The target was a peptidase A1 domain-containing protein, with the sequence: MFKTYATVGISIICRISYGDKVLCHPCRVIVDTGSPNSFGPRKSLQKVLAKDGLEDIGHGVLYALPENLLRVQPIKITMRSNTFTLSGDELVREWNEKFIFAIIIDLDAETKDWIFGVSLLRFFHTIFDQQNSQVGVARNV

The starting nanobody, numbered sequentially along its chain, was: EVQLVESGGGVVQPGGSLRLSCVASRIILGDSINAWYRQTPGNQRDWLATIVRSGSTYYADSVKGRFTVSRDNAKNTVYLQMNSLRPEDTALYYCRDFRYEYWGQGTLVTVSS

The predicted pose of the binder on its target:
């Protein structure tokens, strides 16, 4: 009965940066294999919009045009002593001549948590340790 | 060390054609997004063309219809086919892979009568 589940709400405490900008330290990230999308707090992600390259298409969905695509910076996630880097090309997907950013700005201005859904989790091998309430992540190559 | 090496530049007359090559070491170009840029003296680098992992291509208005970006995964090479060349296409041409924020030596294209 208690086999594998798409568990919502296993969380990680980490540091997240975009390029040279620290977005949060500490950050609480909810790992949600059931969500196709990933979300981050408005306060953190407005720093992503501080430079050219990404624009809000509406409702917190960010995008780059092809001419600005290579200006999108990597995201680095640091847990304990391990740092995982998602390059700019891993952070965008092509849609309708635009390149949609993998993280959506959460509409709730009071939200502080991040949700990592499939748009980011696809680059990691995740192991859920329900016995110890932990999640292990490793970077897919 | 990851290296991207541009080649294929040269001197051509207006209306001529050249095919530029971008060869990579230690990375697979087809695993990412690649782009071509050019630079004239005293100016910033201009974006020309992008090819994404799926093979879709995008072009700046100034080169659309004349330039074609393509990729040969077996040779780990990205190409820029340049047709109907004009004197204003004279520039140093660069390729980039989205994962790396550095520029190679480039390859010089000179279009003159």
């Amino acid at each position: 009965m208690f086999k594998t589940y798409a568990t919502v709400g296993i969380s990680i405490i980490c540091r997240i940066s975009y390029g040279d900008k620290v977005l949060c330290h500490p950050c609480r990230v909810i790992v949600d294999t059931g969500s196709p999308n990933s979300f981050g707090p408005r306060k953190s992600l407005q720093k992503v919009l501080a430079k050219d390259g990404l624009e809000d298409i509406g409702h917190g969905v960010l995008y780059a045009l092809p001419e600005n695509l290579l200006r999108v910076q990597p995201i680095k996630i640091t847990m304990r002593s391990n740092t995982f880097t998602l390059s700019g090309d891993e952070l965008v997907r092509e849609w309708n001549e635009k390149f949609i950013f993998a993280i959506i700005i959460d509409l709730d201005a009071e939200t502080k948590d991040w949700i990592f859904g499939v748009s980011l989790l696809r680059f990691f091998h995740t192991i859920f340790d329900q016995q110890n309430s932990q999640v292990g992540v490793a970077r897919n190559v | 060390e990851v290296q991207l090496v541009e080649s294929g530049g040269g001197v051509v007359q207006p209306g001529g054609s050249l095919r530029l090559s971008c060869v990579a070491s230690r990375i697979i170009l087809g695993d990412s997004i690649n782009a071509w840029y050019r630079q004239t003296p005293g100016n910033q680098r201009d974006w020309l063309a992008t090819i994404v992992r799926s093979g879709s291509t995008y072009y700046a208005d100034s080169v659309k219809g004349r330039f074609t970006v393509s990729r040969d995964n077996a040779k780990n090479t990205v190409y820029l086919q340049m047709n109907s060349l004009r004197p204003e296409d004279t520039a140093l041409y660069y390729c980039r892979d989205f994962r790396y924020e550095y520029w190679g030596q480039g390859t010089l294209v000179t279009v003159s009568s």

All structures and binding outcomes here were predicted by computer, not measured.

The first mutation, S56R, replaced a serine in the binder's CDR2 loop that only grazed the target's E94. The model suggested that it left affinity higher than before. The arginine lay against E94 and formed a salt bridge with it, probably because its long, positive side chain could reach a carboxylate that serine could hardly engage. This mutant became the best design so far.

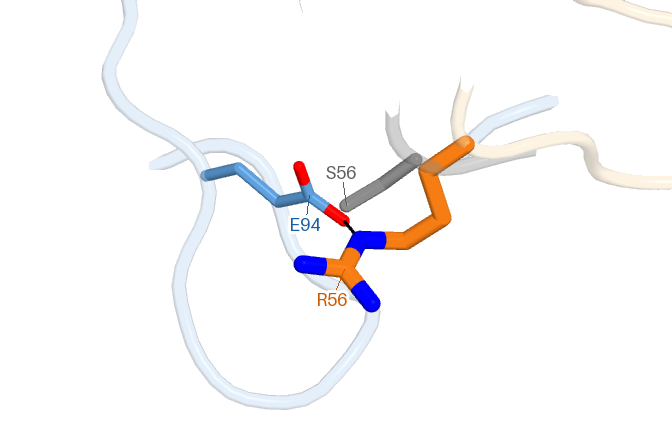
S56R beside the target's E94, with the old side chain in gray, the new one in orange and the target residue in blue. Each close-up shows one of several predicted models, with close polar atoms joined by dashes; some don't hold up in repeat predictions, and the text doesn't count them.

T50H changed a CDR2 threonine that lightly brushed the target's P66. Against the best design so far, this mutant lost on predicted affinity. The histidine pressed against both P66 and L69 in a target helix, so added contact did not mean improvement. Its polar ring may have been too bulky or too costly to bury against nonpolar side chains. T50 stayed.

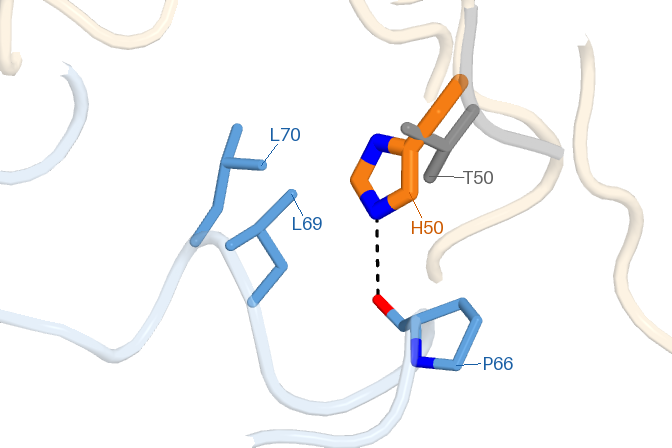
T50H with the target's P66, L69 and L70.

S32R replaced a CDR1 serine that was hydrogen-bonded to the target's D89. The prediction classed this mutant as affinity-reducing, and it was dropped. Despite its opposite charge, the arginine only skimmed D89, and the binder's R96 lost contact with the target's L70 while its Y37 gained it. The position probably suited a short hydrogen-bond donor better than a long one.

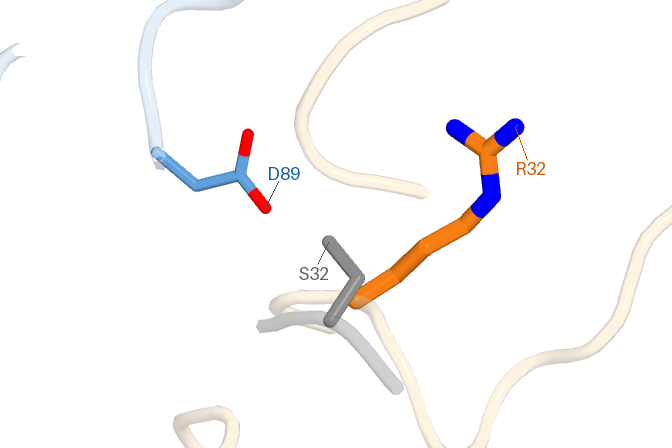
S32R next to the target's D89.

F98L altered a CDR3 phenylalanine that nestled against the target's L69, L70, V72, G88 and D89. With this mutation, interaction with the target was predicted to be strongly disfavoured. The binder could no longer be placed reliably, leaving no new contacts to interpret. Leucine is also hydrophobic, so the size or flat shape of the ring probably mattered. F98 was retained.

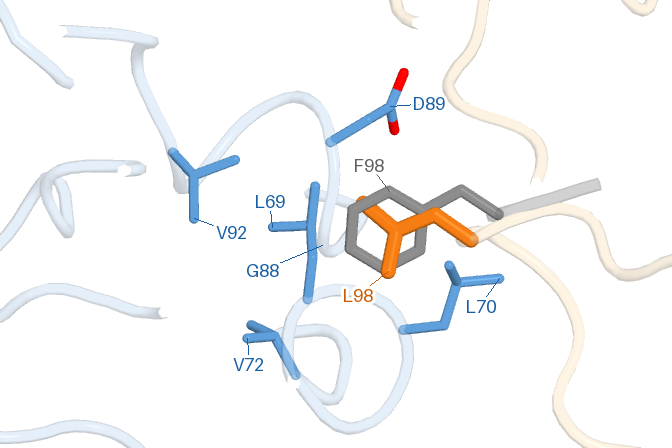
F98L among the target's L69, L70, V72, G88, D89 and V92.

Y58E replaced a CDR2 tyrosine that rested on the target's P66, E94, E97 and F99 and hydrogen-bonded to E94. The computed verdict was a large loss, and the mutant was discarded. No trustworthy structure of the complex emerged. A likely explanation is that glutamate removed a broad aromatic surface while bringing a negative charge toward two acidic target residues.

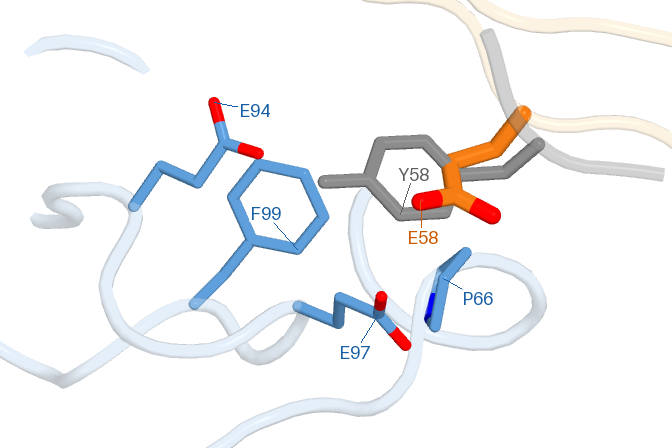
Y58E with the target's P66, E94, E97 and F99.

A35M/F98S changed both a CDR1 alanine touching the target's L70 and the phenylalanine lying between the target helices that carry L70 and D89. The pair yielded a binder expected to grip far less firmly than the best design so far. Methionine still touched L70, but serine scarcely reached L70 or D89, and the binder's E101 lost a hydrogen bond to the target's Q73. Losing the ring was a plausible cause, though the two effects could not be separated. Neither mutation was kept.

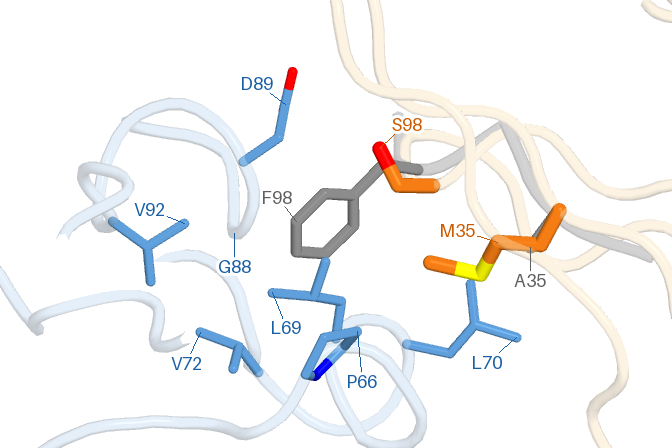
A35M/F98S with target residues including L69, L70 and D89.

D31Y/F98Y put tyrosine in place of a CDR1 aspartate at the fringe of the target's D89, and of the phenylalanine against the target's L69, L70, V72, G88 and D89. The model suggested that affinity fell far below its previous level, and it gave no dependable binding geometry. The added hydroxyl at 98 may have lacked room, or the new ring at 31 may have interfered. Both were set aside.

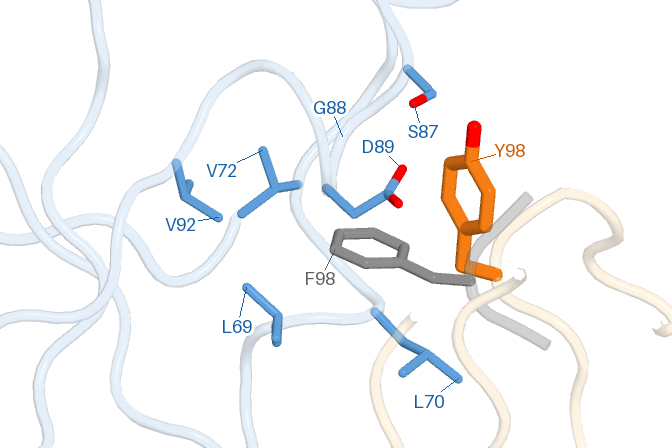
F98Y with target residues including L69, L70, S87 and D89.

R99H replaced a CDR3 arginine that leaned on the target's D89. This mutant lost to the best design so far on predicted affinity. Histidine made a hydrogen bond to the target's S87, but the binder's S32, R96 and E101 lost their respective contacts with the target's D89, L70 and Q73. The new bond apparently did not repay those losses and the removal of a positive charge near D89. R99 stayed.

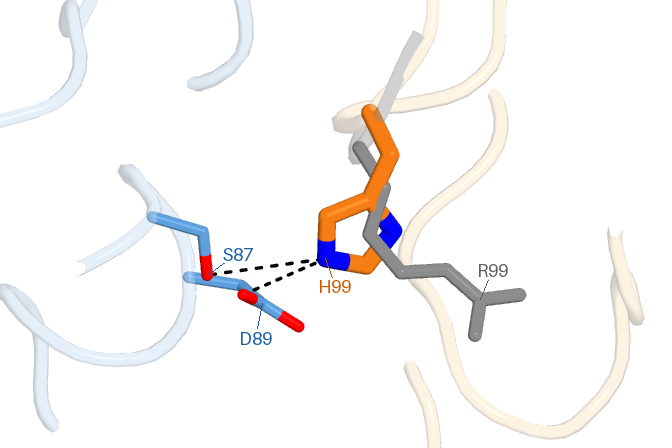
R99H near the target's S87 and D89.

A35F replaced the small CDR1 alanine that touched the target's L70. The prediction classed it as affinity-enhancing. The phenylalanine covered both L69 and L70, while the binder's I33 gained contact with the target's F99 and its Y37 with L70. Fuller burial of the two leucines probably outweighed the loss of the bond from the binder's E101 to the target's Q73. S56R/A35F became the best design so far.

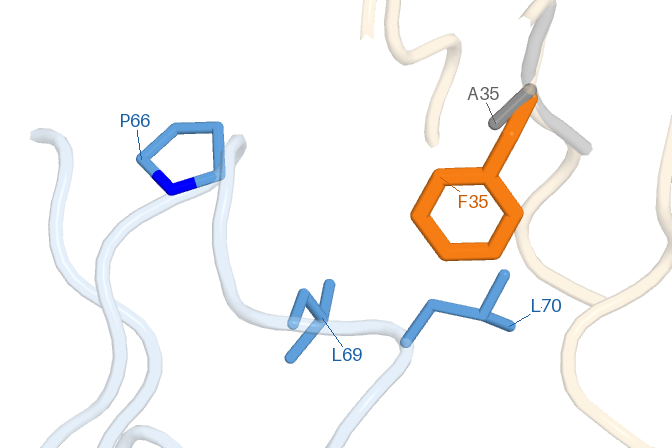
A35F with the target's P66, L69 and L70.

R53K changed a CDR2 arginine that held the target's D89 through a salt bridge and a hydrogen bond to its backbone. Interaction with the target was predicted to be essentially unaffected. Yet lysine made no lasting contact, and the binder's R56 no longer lay closely against the target's E94. The arginine's bonds may have been worth little once the cost of displacing water was paid. With no gain from the change, R53 was kept.

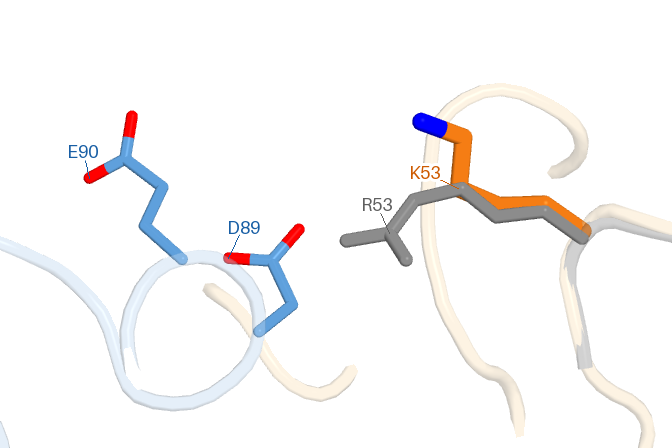
R53K beside the target's D89 and E90.

D31S/R96V replaced the aspartate that grazed the target's D89 and a CDR3 arginine that rested on the target's L70. The computed verdict was a large loss, so neither was adopted. Serine still grazed D89 and valine still rested on L70. The contacts therefore did not explain the result, and neither mutation could be blamed alone.

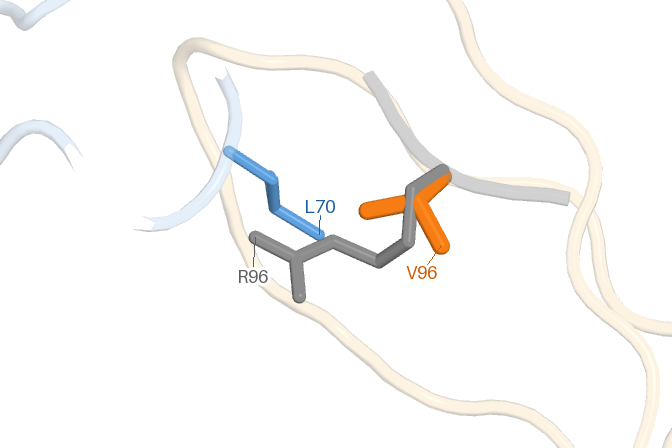
R96V next to the target's L70.

V52K changed a CDR2 valine that sat against the target's F99. It yielded a binder expected to hold the target far less firmly, with no convincing bound arrangement. Although the target's E94 and E97 were nearby, the valine's direct partner was an aromatic ring, which probably suited a compact hydrophobic group better than a long, charged one. V52 remained.

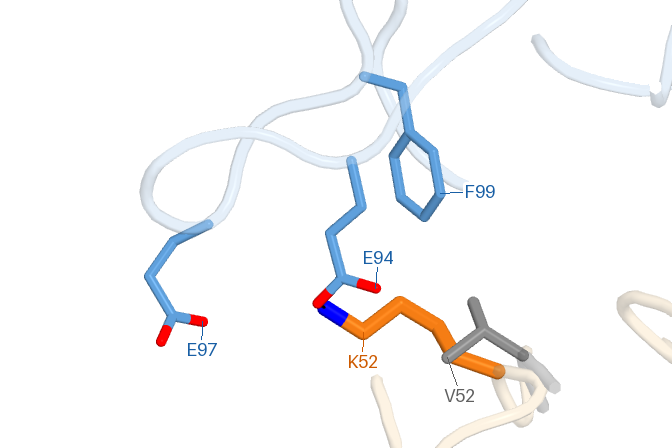
V52K with the target's E94, E97 and F99.

F98H exchanged the phenylalanine contacting the target's L69, L70, V72, G88 and D89 for a smaller, polar ring. The model suggested that this left affinity lower than before. Histidine hydrogen-bonded to the backbones of L69 and D89 but gave up L70 and V72. The binder's I33 shifted from the target's F99 to D89, and its R99 drew away from D89. Here the new bonds apparently fell short of replacing the lost packing, and the mutant was not kept.

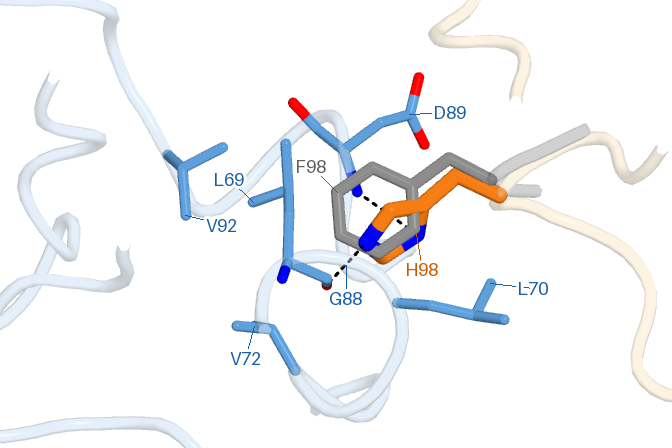
F98H among the target's L69, L70, V72, G88, D89 and V92.

D31S/F98H combined that same ring exchange with replacement of the aspartate at the edge of the target's D89. Against the best design so far, it lost heavily on predicted affinity and was dropped. Histidine made the same backbone bonds and also reached the target's L70, while serine remained marginal to D89. Since F98H alone had cost less, D31S seemed to add a penalty, although its contacts did not show why.

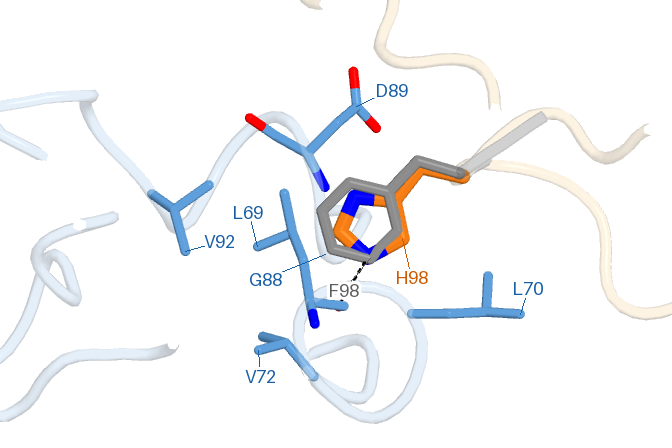
F98H in the D31S/F98H mutant, with target residues including L69, L70 and D89.

F98G removed the side chain that spanned the target's L69, L70, V72, G88 and D89. The prediction classed the mutant as strongly affinity-reducing. Glycine made only glancing contact with the target's L70, S87 and D89. It probably left a gap in the interface and may also have loosened CDR3. The best design so far remained S56R/A35F.

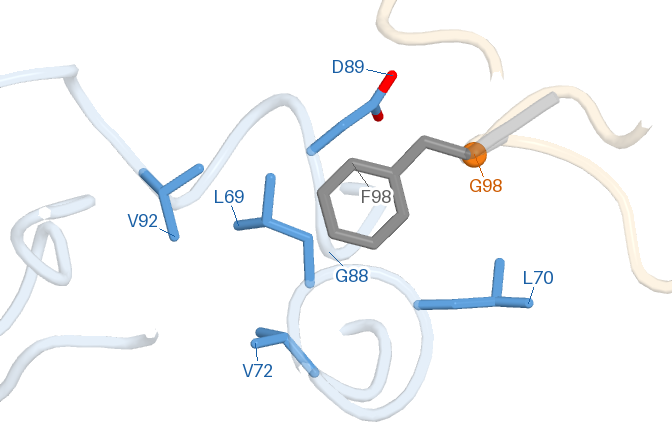
F98G with the target's L69, L70, V72, G88, D89 and V92.

F98H/Y100N replaced the phenylalanine between the two target helices and a CDR3 tyrosine that had no persistent target contact. With this pair, interaction with the target was predicted to be favoured. Histidine bonded to the backbones of the target's L69 and D89 and also touched L70 and G88. The binder's R99 gained a salt bridge to D89, although its D97 came close to that like charge. N100 itself had no stable target contact, yet F98H alone had been a loss, so Y100N probably helped indirectly, perhaps by letting the loop settle differently. Both mutations joined the best design so far.

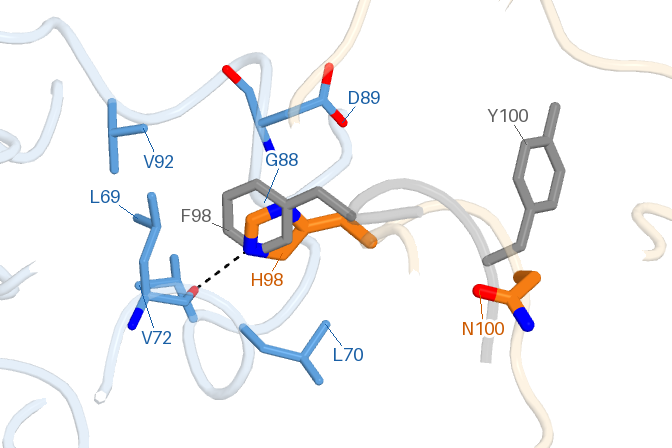
F98H/Y100N with target residues including L69, L70, G88 and D89.

R96M changed the CDR3 arginine that lay on the target's L70. The computed verdict was a large loss. Methionine preserved that contact, but the binder's R99 lost its salt bridges to the target's D89 and E90, and its D97 moved away from D89. R96 may therefore have helped to organise CDR3, a role that would also fit the earlier D31S/R96V result. The arginine was retained.

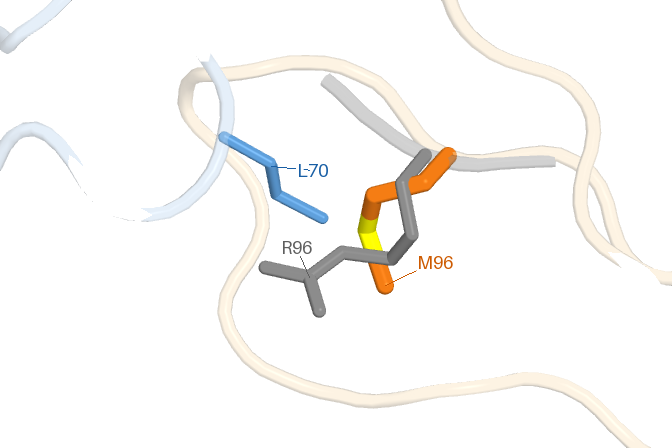
R96M beside the target's L70.

I33D/T50Y replaced a CDR1 isoleucine touching the target's L69 and D89, and the threonine that by now hydrogen-bonded to the backbone of the target's P66. The resulting binder was expected to grip far less firmly and could not be positioned with confidence. A negative charge near a leucine and an aspartate could have been responsible, as could a bulky ring where histidine had already fared poorly. Neither mutation was carried forward.

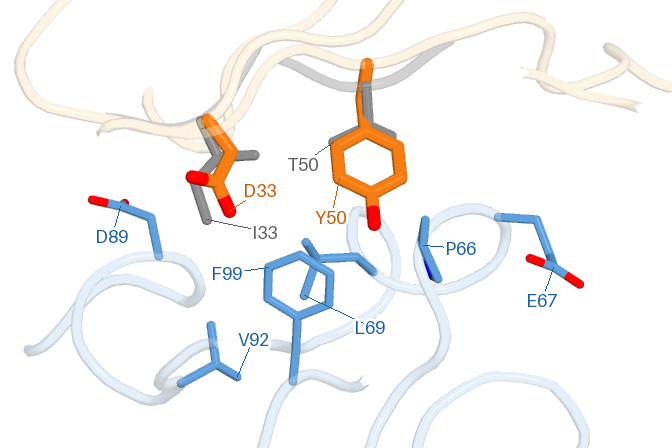
I33D/T50Y laid onto the earlier design's pose, with the target's P66, E67, L69, D89, V92 and F99.

The best design overall was S56R/A35F/F98H/Y100N, predicted to bind far better than the starting nanobody. Its sequence was: EVQLVESGGGVVQPGGSLRLSCVASRIILGDSINFWYRQTPGNQRDWLATIVRSGRTYYADSVKGRFTVSRDNAKNTVYLQMNSLRPEDTALYYCRDHRNEYWGQGTLVTVSS

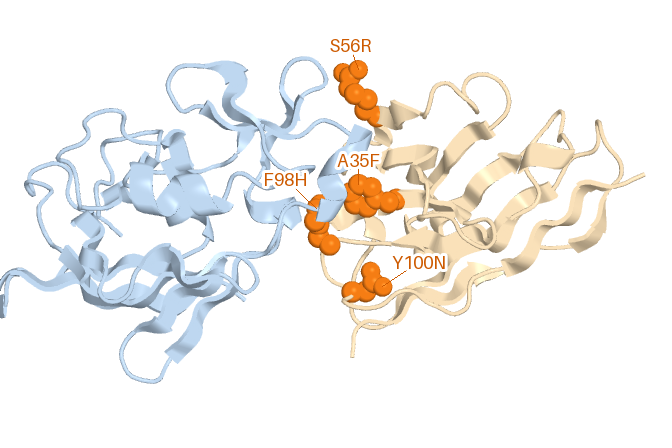
The whole final complex, with the target in pale blue, the binder in pale orange and the side chains that differ from the start as orange spheres.

Taken together, the predictions favoured a binder that covered the target's hydrophobic residues and met the neighbouring acids with well-placed arginines. The target's L69 and L70 suited an aromatic ring at binder position 35, supported by the binder's I33, Y37 and W103, while its W47 covered the target's P66 and E67. Around the target's E94 and F99, the preferred binder residues were a compact hydrophobic one at 52, arginine at 56 and tyrosine at 58.

In CDR3, the predictions favoured arginine at 96 and at 99, the latter pairing with the target's D89 and E90. Position 98 called for a flat ring: phenylalanine, or a backbone-bonding histidine when accompanied by N100. Leucine and glycine at 98 were disfavoured, as were glutamate at 58, a nonpolar replacement for R96, a ring at 50 and probably the loss of D31. Positive charge was not a general remedy near this target's acids: arginine at 32 and lysine at 52 both lowered predicted affinity, whereas arginine at 56 reached its partner and raised it.